# Exploring a minibinder interface with a Streptomyces DUF6924 protein

The target is a DUF6924 domain-containing protein from Streptomyces, possibly just one domain of it.

Target sequence: MVELSGLSERSEFSPVIIRTDFTDEAAWQETTAELESSSPHDGDPAQSYDVVEAPELDGADTDAVLAAISADEELWEQLSVVFVADGTTMRAGHHALLAVTTMTREDFDDDEDYEAAVEFGREFRTVPSGVHSIHVNLELANMDFEEFSSSAHEDSEGVFRSFAER

Starting binder sequence: RRRRRFFKPSKGASRSERRREKKEYKRGLREEYLESLFREVVEDGGEEWAEQLREYHSNPDAFADALKKELKKLEEEEEEEE

All structures and effects here come from computer prediction, not measurement, and real binding may differ.

## Helix 1 and helix 3

Problem: In the starting binder, Arg19 hydrogen-bonds to target Trp76, Leu79 and Thr102 and forms a salt bridge with Asp107. Binder Pro60 touches target Asn142, Met143 and Phe163, while binder Lys68 rests on target Phe13 and Leu140. What does p.Arg19Gln/p.Pro60Thr/p.Lys68Trp do?

Solution: Predicted affinity falls sharply, and the model finds no convincing complex. Losing arginine's charge and reach may contribute. The starting design remains the template, the best binder so far, on which each variant is built.

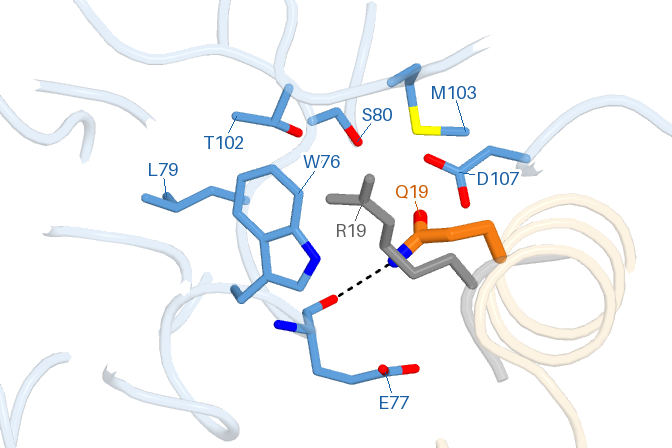
Binder p.Arg19Gln near target Trp76, Thr102 and Asp107, with the old side chain gray, the new one orange and target residues blue. Throughout, dashed lines are the polar contacts of just the one model drawn; a bond that most other predictions lack is treated as absent in the text.

Problem: Binder Ser16 and Arg20 hydrogen-bond to target Asp107 and Glu106, respectively, and binder Leu67 lies against target Leu140 and Asn142. How does p.Ser16Asn/p.Arg20Lys/p.Leu67Tyr fare?

Solution: It is predicted to be deleterious. Asn16 adds a hydrogen bond to target Thr104, but Lys20 trades the Glu106 backbone bond for a salt bridge with target Asp109, and Tyr67 loses target Asn142. The losses apparently outweigh the gains.

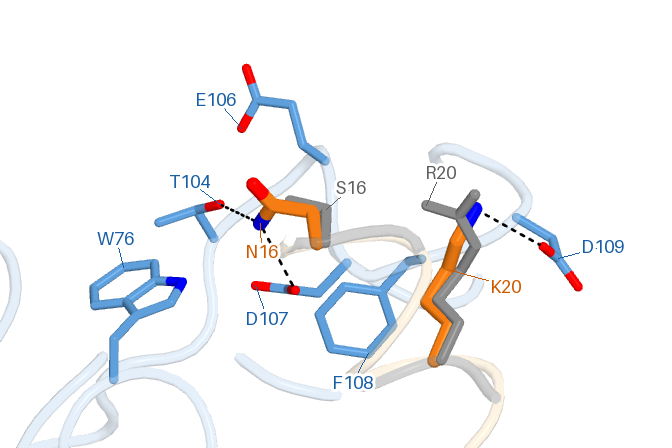
Binder p.Arg20Lys and p.Ser16Asn beside target Thr104, Glu106, Asp107 and Asp109.

Problem: Binder Lys23 grazes target Phe108, Ala141 and Asp144, while binder Arg30 and Phe63 both meet target Asn142. What follows from p.Lys23Arg/p.Arg30Pro/p.Phe63Ile?

Solution: The variant is far inferior by the score and has no reliable placement. Proline cannot donate a backbone hydrogen bond and may disrupt helix 1, though no mutation is isolated here.

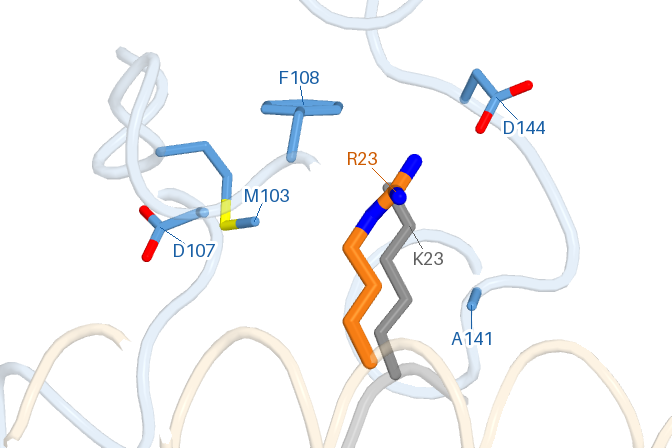
Binder p.Lys23Arg near target Met103, Asp107 and Phe108.

Problem: Binder Asp61 hydrogen-bonds to target Ser133 and Asn137. With Arg19 in its polar network and Leu67 on target Leu140, what is the effect of p.Arg19Ser/p.Asp61Ser/p.Leu67Val?

Solution: Predicted affinity falls. The binder shifts, with Ser19 merely touching target Asp107 and Ser61 making no hydrogen bonds, although Val67 finds target Phe13, Val136 and Leu140. The serines are probably too short to replace the polar links.

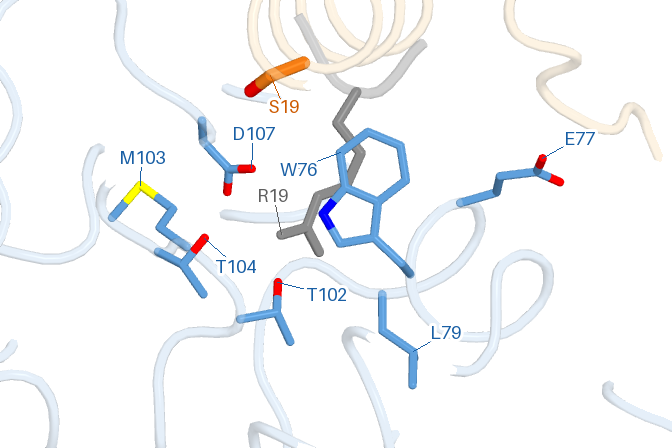
Binder p.Arg19Ser facing target Trp76, Thr102 and Asp107.

Problem: Binder Arg18 pairs with target Glu73 and Glu77, Ser16 bonds to target Asp107, and Lys68 covers target Phe13 and Leu140. How does p.Ser16His/p.Arg18Lys/p.Lys68Ser compare?

Solution: It is predicted to diminish binding. His16 keeps its hydrogen bond and reaches target Trp76, but Lys18 loses target Glu73 and Ser68 loses target Leu140. Reduced reach at those two positions is a plausible cause.

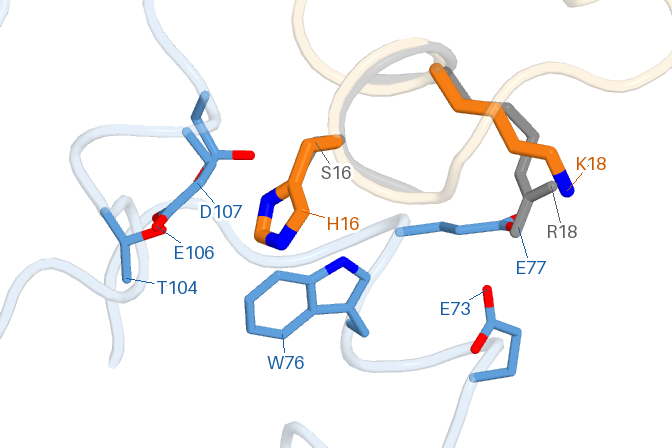
Binder p.Ser16His and p.Arg18Lys near target Glu73, Trp76, Glu77 and Asp107.

## Around target Asn142 and Phe13

Problem: Binder Phe63, on helix 3, leans against target Asn142. What does p.Phe63Leu do on its own?

Solution: Predicted affinity rises, and this variant becomes the template. Leu63 touches the same target residue, so the contacts do not explain the gain, but the aromatic ring seems unnecessary.

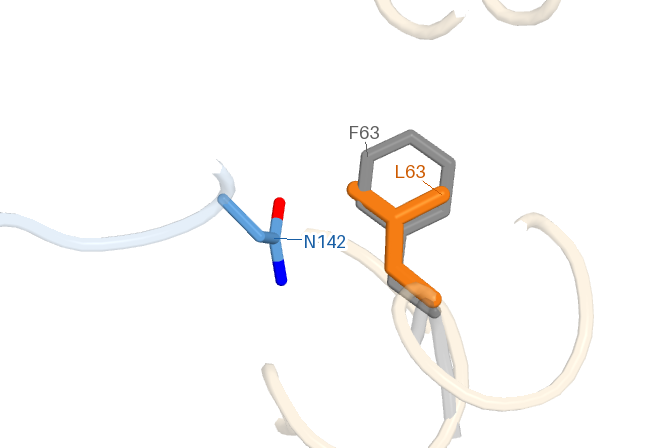
Binder p.Phe63Leu next to target Asn142.

Problem: Binder Ala64 brushes target Val136, Asn137, Leu140 and Asn142. Binder Lys68 lies on target Phe13, Val136 and Leu140, and binder Leu71 on target Phe13. What comes of p.Ala64Val/p.Lys68Leu/p.Leu71Asp?

Solution: The combination is predicted to be strongly deleterious. Val64 presses closer and Leu68 keeps the old partners, while Asp71 nearly loses target Phe13. Crowding at 64 and a carboxylate beside an aromatic ring could both hurt.

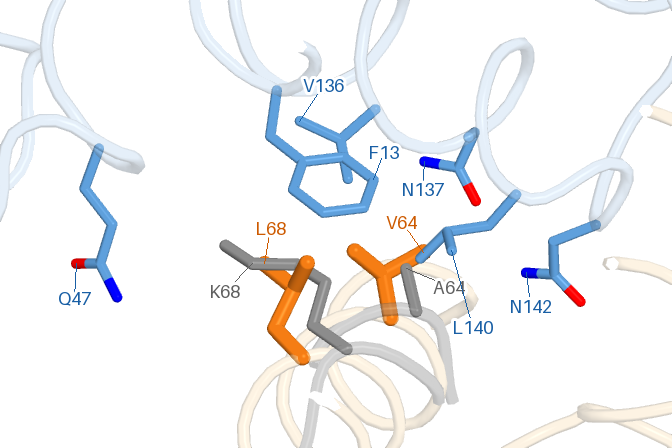
Binder p.Ala64Val and p.Lys68Leu against target Phe13, Val136, Leu140 and Asn142.

Problem: Binder Ser14 and Gly46, in loops, and Lys72, on helix 3, have no lasting contact with the target. Does p.Ser14Thr/p.Gly46Ser/p.Lys72Glu matter?

Solution: It is predicted to be neutral, and the template stays. The new residues also make no lasting contact, which probably explains the tolerance, although binder Lys22 loses its salt bridge with target Glu139.

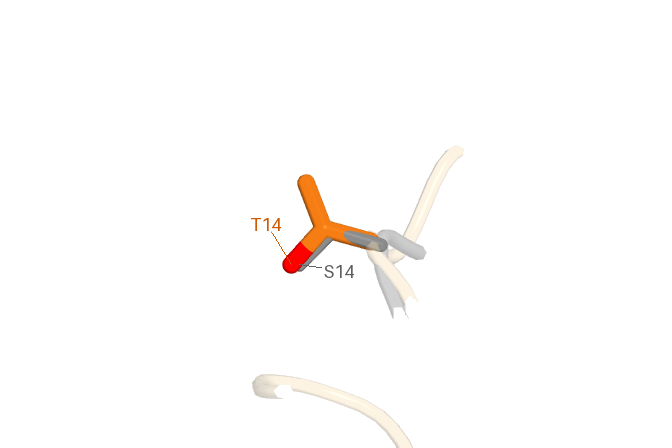
Binder p.Ser14Thr, with no target residue close enough to draw.

## The acidic patches and their surroundings

Problem: Binder Arg20 bonds to the backbone of target Glu106 and lies along Asp107 and Phe108. Binder Pro60 sits on target Met143 and Phe163, and Leu71 on target Phe13. What happens with p.Arg20Glu/p.Pro60Asn/p.Leu71Val?

Solution: Predicted affinity drops steeply, and no dependable complex emerges. Glu20 would bring negative charge to an acidic stretch, and the other mutations may weaken nonpolar packing.

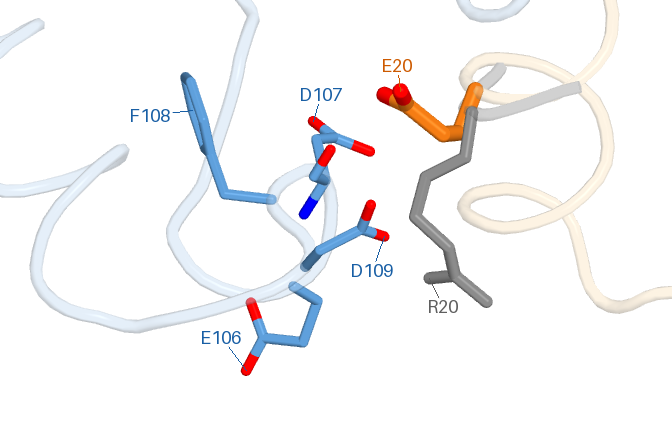
Binder p.Arg20Glu beside target Glu106, Asp107, Phe108 and Asp109.

Problem: Binder Lys26 pairs with target Glu12, bonds to the Glu139 backbone and touches Leu140. Binder Arg19 and Asp61 hold their hydrogen-bond networks. How does p.Arg19Leu/p.Lys26Gln/p.Asp61Asn perform?

Solution: By the score it is far inferior. In a shifted arrangement, Leu19 nestles against target Trp76, Met103, Asp107 and Phe108, while Gln26 and Asn61 bond to target Ser80 and Asn142, respectively. These contacts seem poor substitutes for the lost salt bridges and hydrogen bonds.

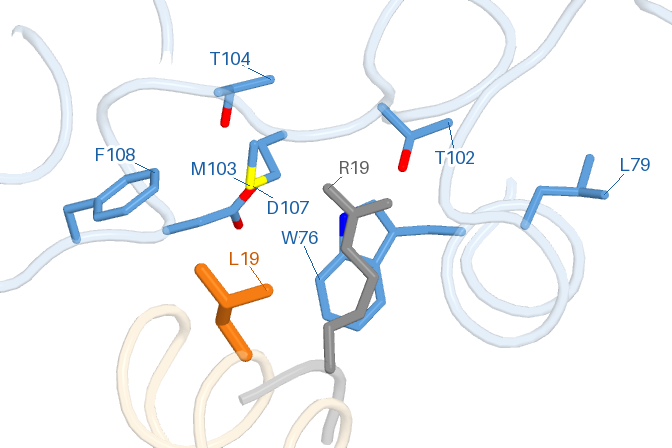
Binder p.Arg19Leu among target Trp76, Met103, Asp107 and Phe108.

Problem: Binder Lys22 bonds to the backbone of target Glu77, between Arg19, paired with target Asp107, and Lys26, paired with target Glu12. What is the result of p.Arg19Glu/p.Lys22Pro/p.Lys26Tyr?

Solution: It is predicted to diminish binding greatly, and the model cannot place the binder with confidence. Stripping positive charge from this face while putting proline into the helix is the likely explanation.

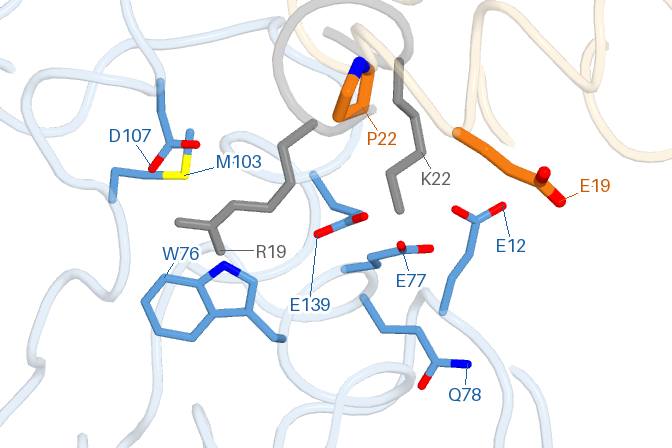
Binder p.Arg19Glu and p.Lys22Pro, laid onto the template's pose, near target Glu12, Glu77, Asp107 and Glu139.

## Edges of the interface

Problem: Binder Leu74, on helix 3, has no persistent target partner. What does p.Leu74Val change?

Solution: Predicted affinity holds steady, so the template is retained. Val74 also stays clear of the target, which presumably makes its size unimportant.

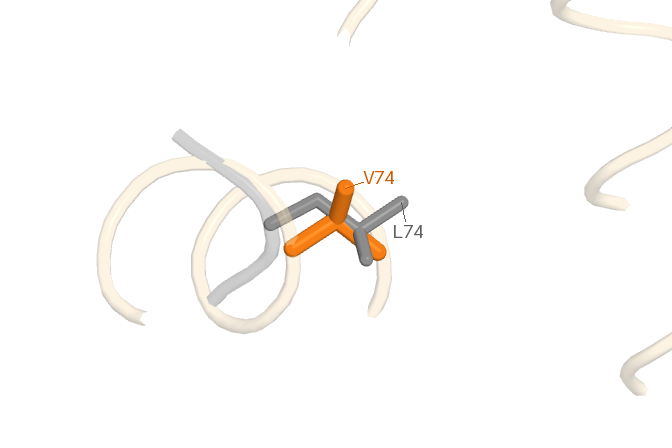
Binder p.Leu74Val, with no target residue near enough to show.

Problem: Binder Arg15 hydrogen-bonds to target Ser70 and rests on Glu73 and Trp76. Binder Lys23 skims target Phe108 and Ala141, and Glu55 lies off the interface. Where does p.Arg15Val/p.Lys23Arg/p.Glu55Leu lead?

Solution: It is predicted to boost binding, and all three mutations enter the template. Val15 settles on target Glu77, Arg23 reaches target Met103 and bonds to the Asp107 backbone, and Leu55 stays out of contact. Arginine's reach may help, but credit cannot be assigned. Its earlier poor showing probably reflects the accompanying p.Arg30Pro/p.Phe63Ile.

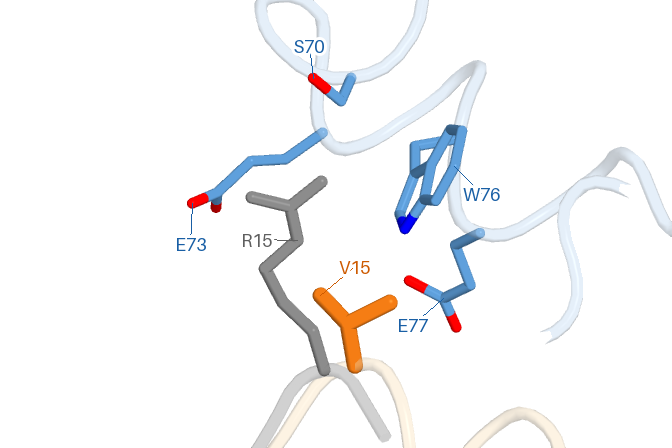
Binder p.Arg15Val near target Ser70, Glu73, Trp76 and Glu77.

## The surface around target Leu140

Problem: Binder Ala64 only lightly touches target Val136, Asn137, Leu140 and Asn142. How does p.Ala64Leu affect the complex?

Solution: Predicted affinity falls. Leu64 packs against these neighbours, but binder Leu63 loses target Asn142 and binder Arg19 loses a hydrogen bond to target Thr102. The extra bulk may nudge the binder out of position.

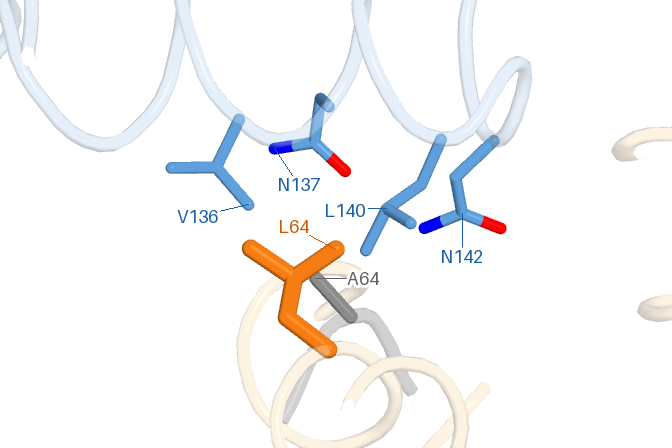
Binder p.Ala64Leu against target Val136, Asn137, Leu140 and Asn142.

Problem: Binder Lys26 links target Glu12, Glu139 and Leu140, Lys68 rests on target Phe13 and Val136, and Trp49 makes no steady contact. What about p.Lys26Arg/p.Trp49Ala/p.Lys68Arg?

Solution: This variant is superior by the score and becomes the template. Arg26 preserves lysine's contacts, Ala49 stays off the interface, and Arg68 keeps target Phe13 while adding a salt bridge with target Asp44. Binder Lys22 also pairs with target Glu12. Better charge pairing is a plausible reason, though the mutations are not tested separately.

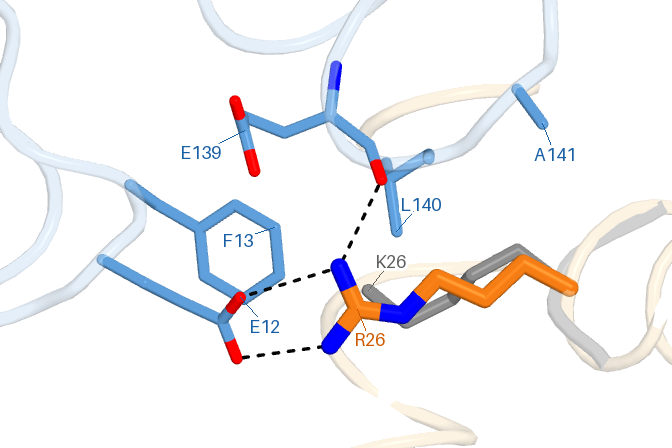
Binder p.Lys26Arg beside target Glu12, Glu139 and Leu140.

Problem: Binder Ala64 still makes only glancing contact around target Asn137 and Leu140. What does p.Ala64Gly do?

Solution: The mutation is predicted to be deleterious. The Gly64 backbone bonds to target Asn137, but binder Asp61 loses its own bond there, and binder Pro60 and Leu67 lose target Phe163 and Leu140, respectively. Glycine may loosen the helix, whereas alanine supports it without the crowding suspected for valine and leucine.

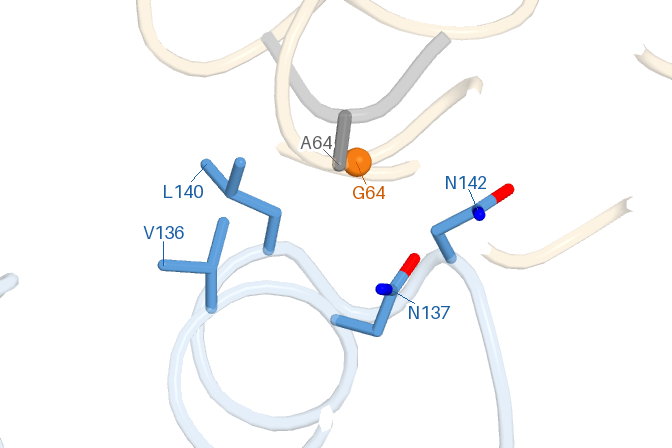
Binder p.Ala64Gly near target Val136, Asn137, Leu140 and Asn142.

## Along helix 1

Problem: Binder Arg27 forms a salt bridge with target Asp144. How does p.Arg27Lys compare?

Solution: Predicted affinity is essentially unchanged, and the template keeps arginine. Lys27 touches target Ala141 instead, suggesting that the salt bridge contributes little.

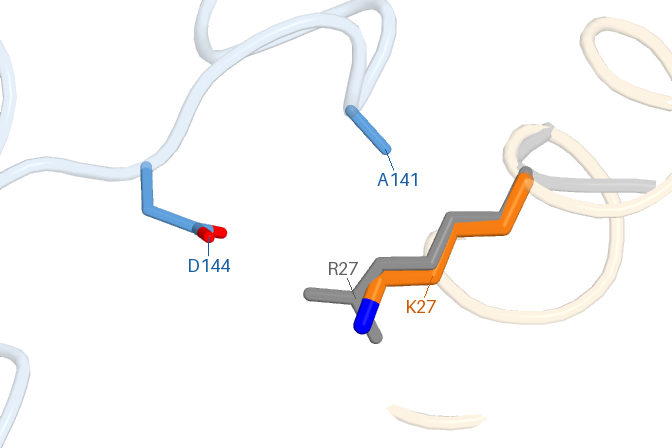
Binder p.Arg27Lys beside target Ala141 and Asp144.

Problem: Binder Val15 lies on target Glu73 and Glu77, Arg30 hydrogen-bonds to target Asn142, and Asn59 grazes target Phe163. What does p.Val15Asp/p.Arg30Glu/p.Asn59Ala bring?

Solution: It is predicted to diminish binding and is not kept. Asp15 sits near the like-charged target Glu73, Glu30 touches target Asn142 without the hydrogen bond, and Ala59 loses contact. Added negative charge probably suits this acidic target poorly.

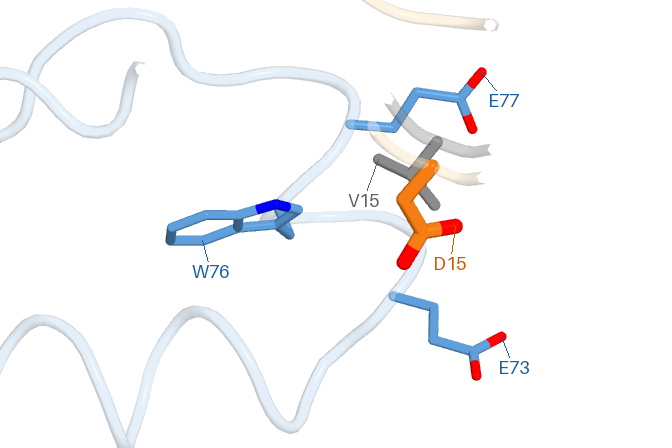
Binder p.Val15Asp near target Glu73, Trp76 and Glu77.

## What this target wants

The best design carries p.Arg15Val/p.Lys23Arg/p.Lys26Arg/p.Trp49Ala/p.Glu55Leu/p.Phe63Leu/p.Lys68Arg. It is far superior to the start by the score, with a confidently predicted interface.

Final binder sequence: RRRRRFFKPSKGASVSERRREKREYRRGLREEYLESLFREVVEDGGEEAAEQLRLYHSNPDALADALRKELKKLEEEEEEEE

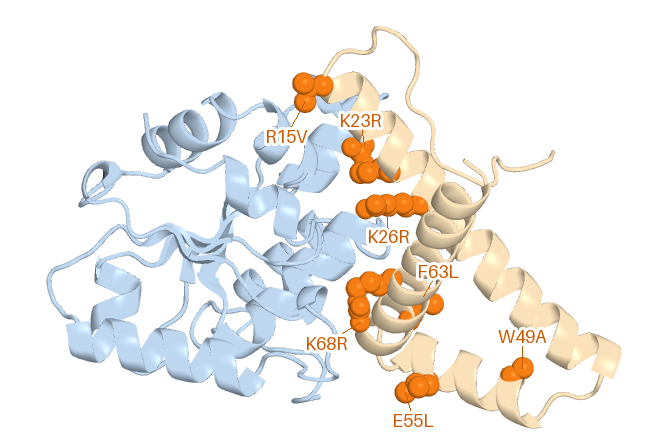
The final complex, with the target pale blue, the binder pale orange and side chains that differ from the start shown as orange spheres.

On binder helix 1, the predictions favor long, positive side chains. Arg19, Arg20 and Arg23 engage the target stretch from Thr102 to Asp109, and every variant replacing Arg19 scores lower, though always alongside other mutations. Arg18 pairs with target Glu77, Lys22 and Arg26 with target Glu12, and Arg30 bonds to target Asn142. Valine is accepted at 15, and lysine at 27.

On helix 3, they favor Pro60 against target Met143 and Phe163, and Asp61 bonding to target Ser133 and Asn137. Leucines at 63, 67 and 71 cover target Leu140 and Asn142, while Arg68 spans target Phe13 and Asp44. Position 64 does best as alanine.

The predictions argue against either bulk or glycine at 64. Less directly, since these changes come in combinations, they disfavor proline within helix 1, shortening the polar anchors, and acidic residues at 15, 19, 20, 30 or 71.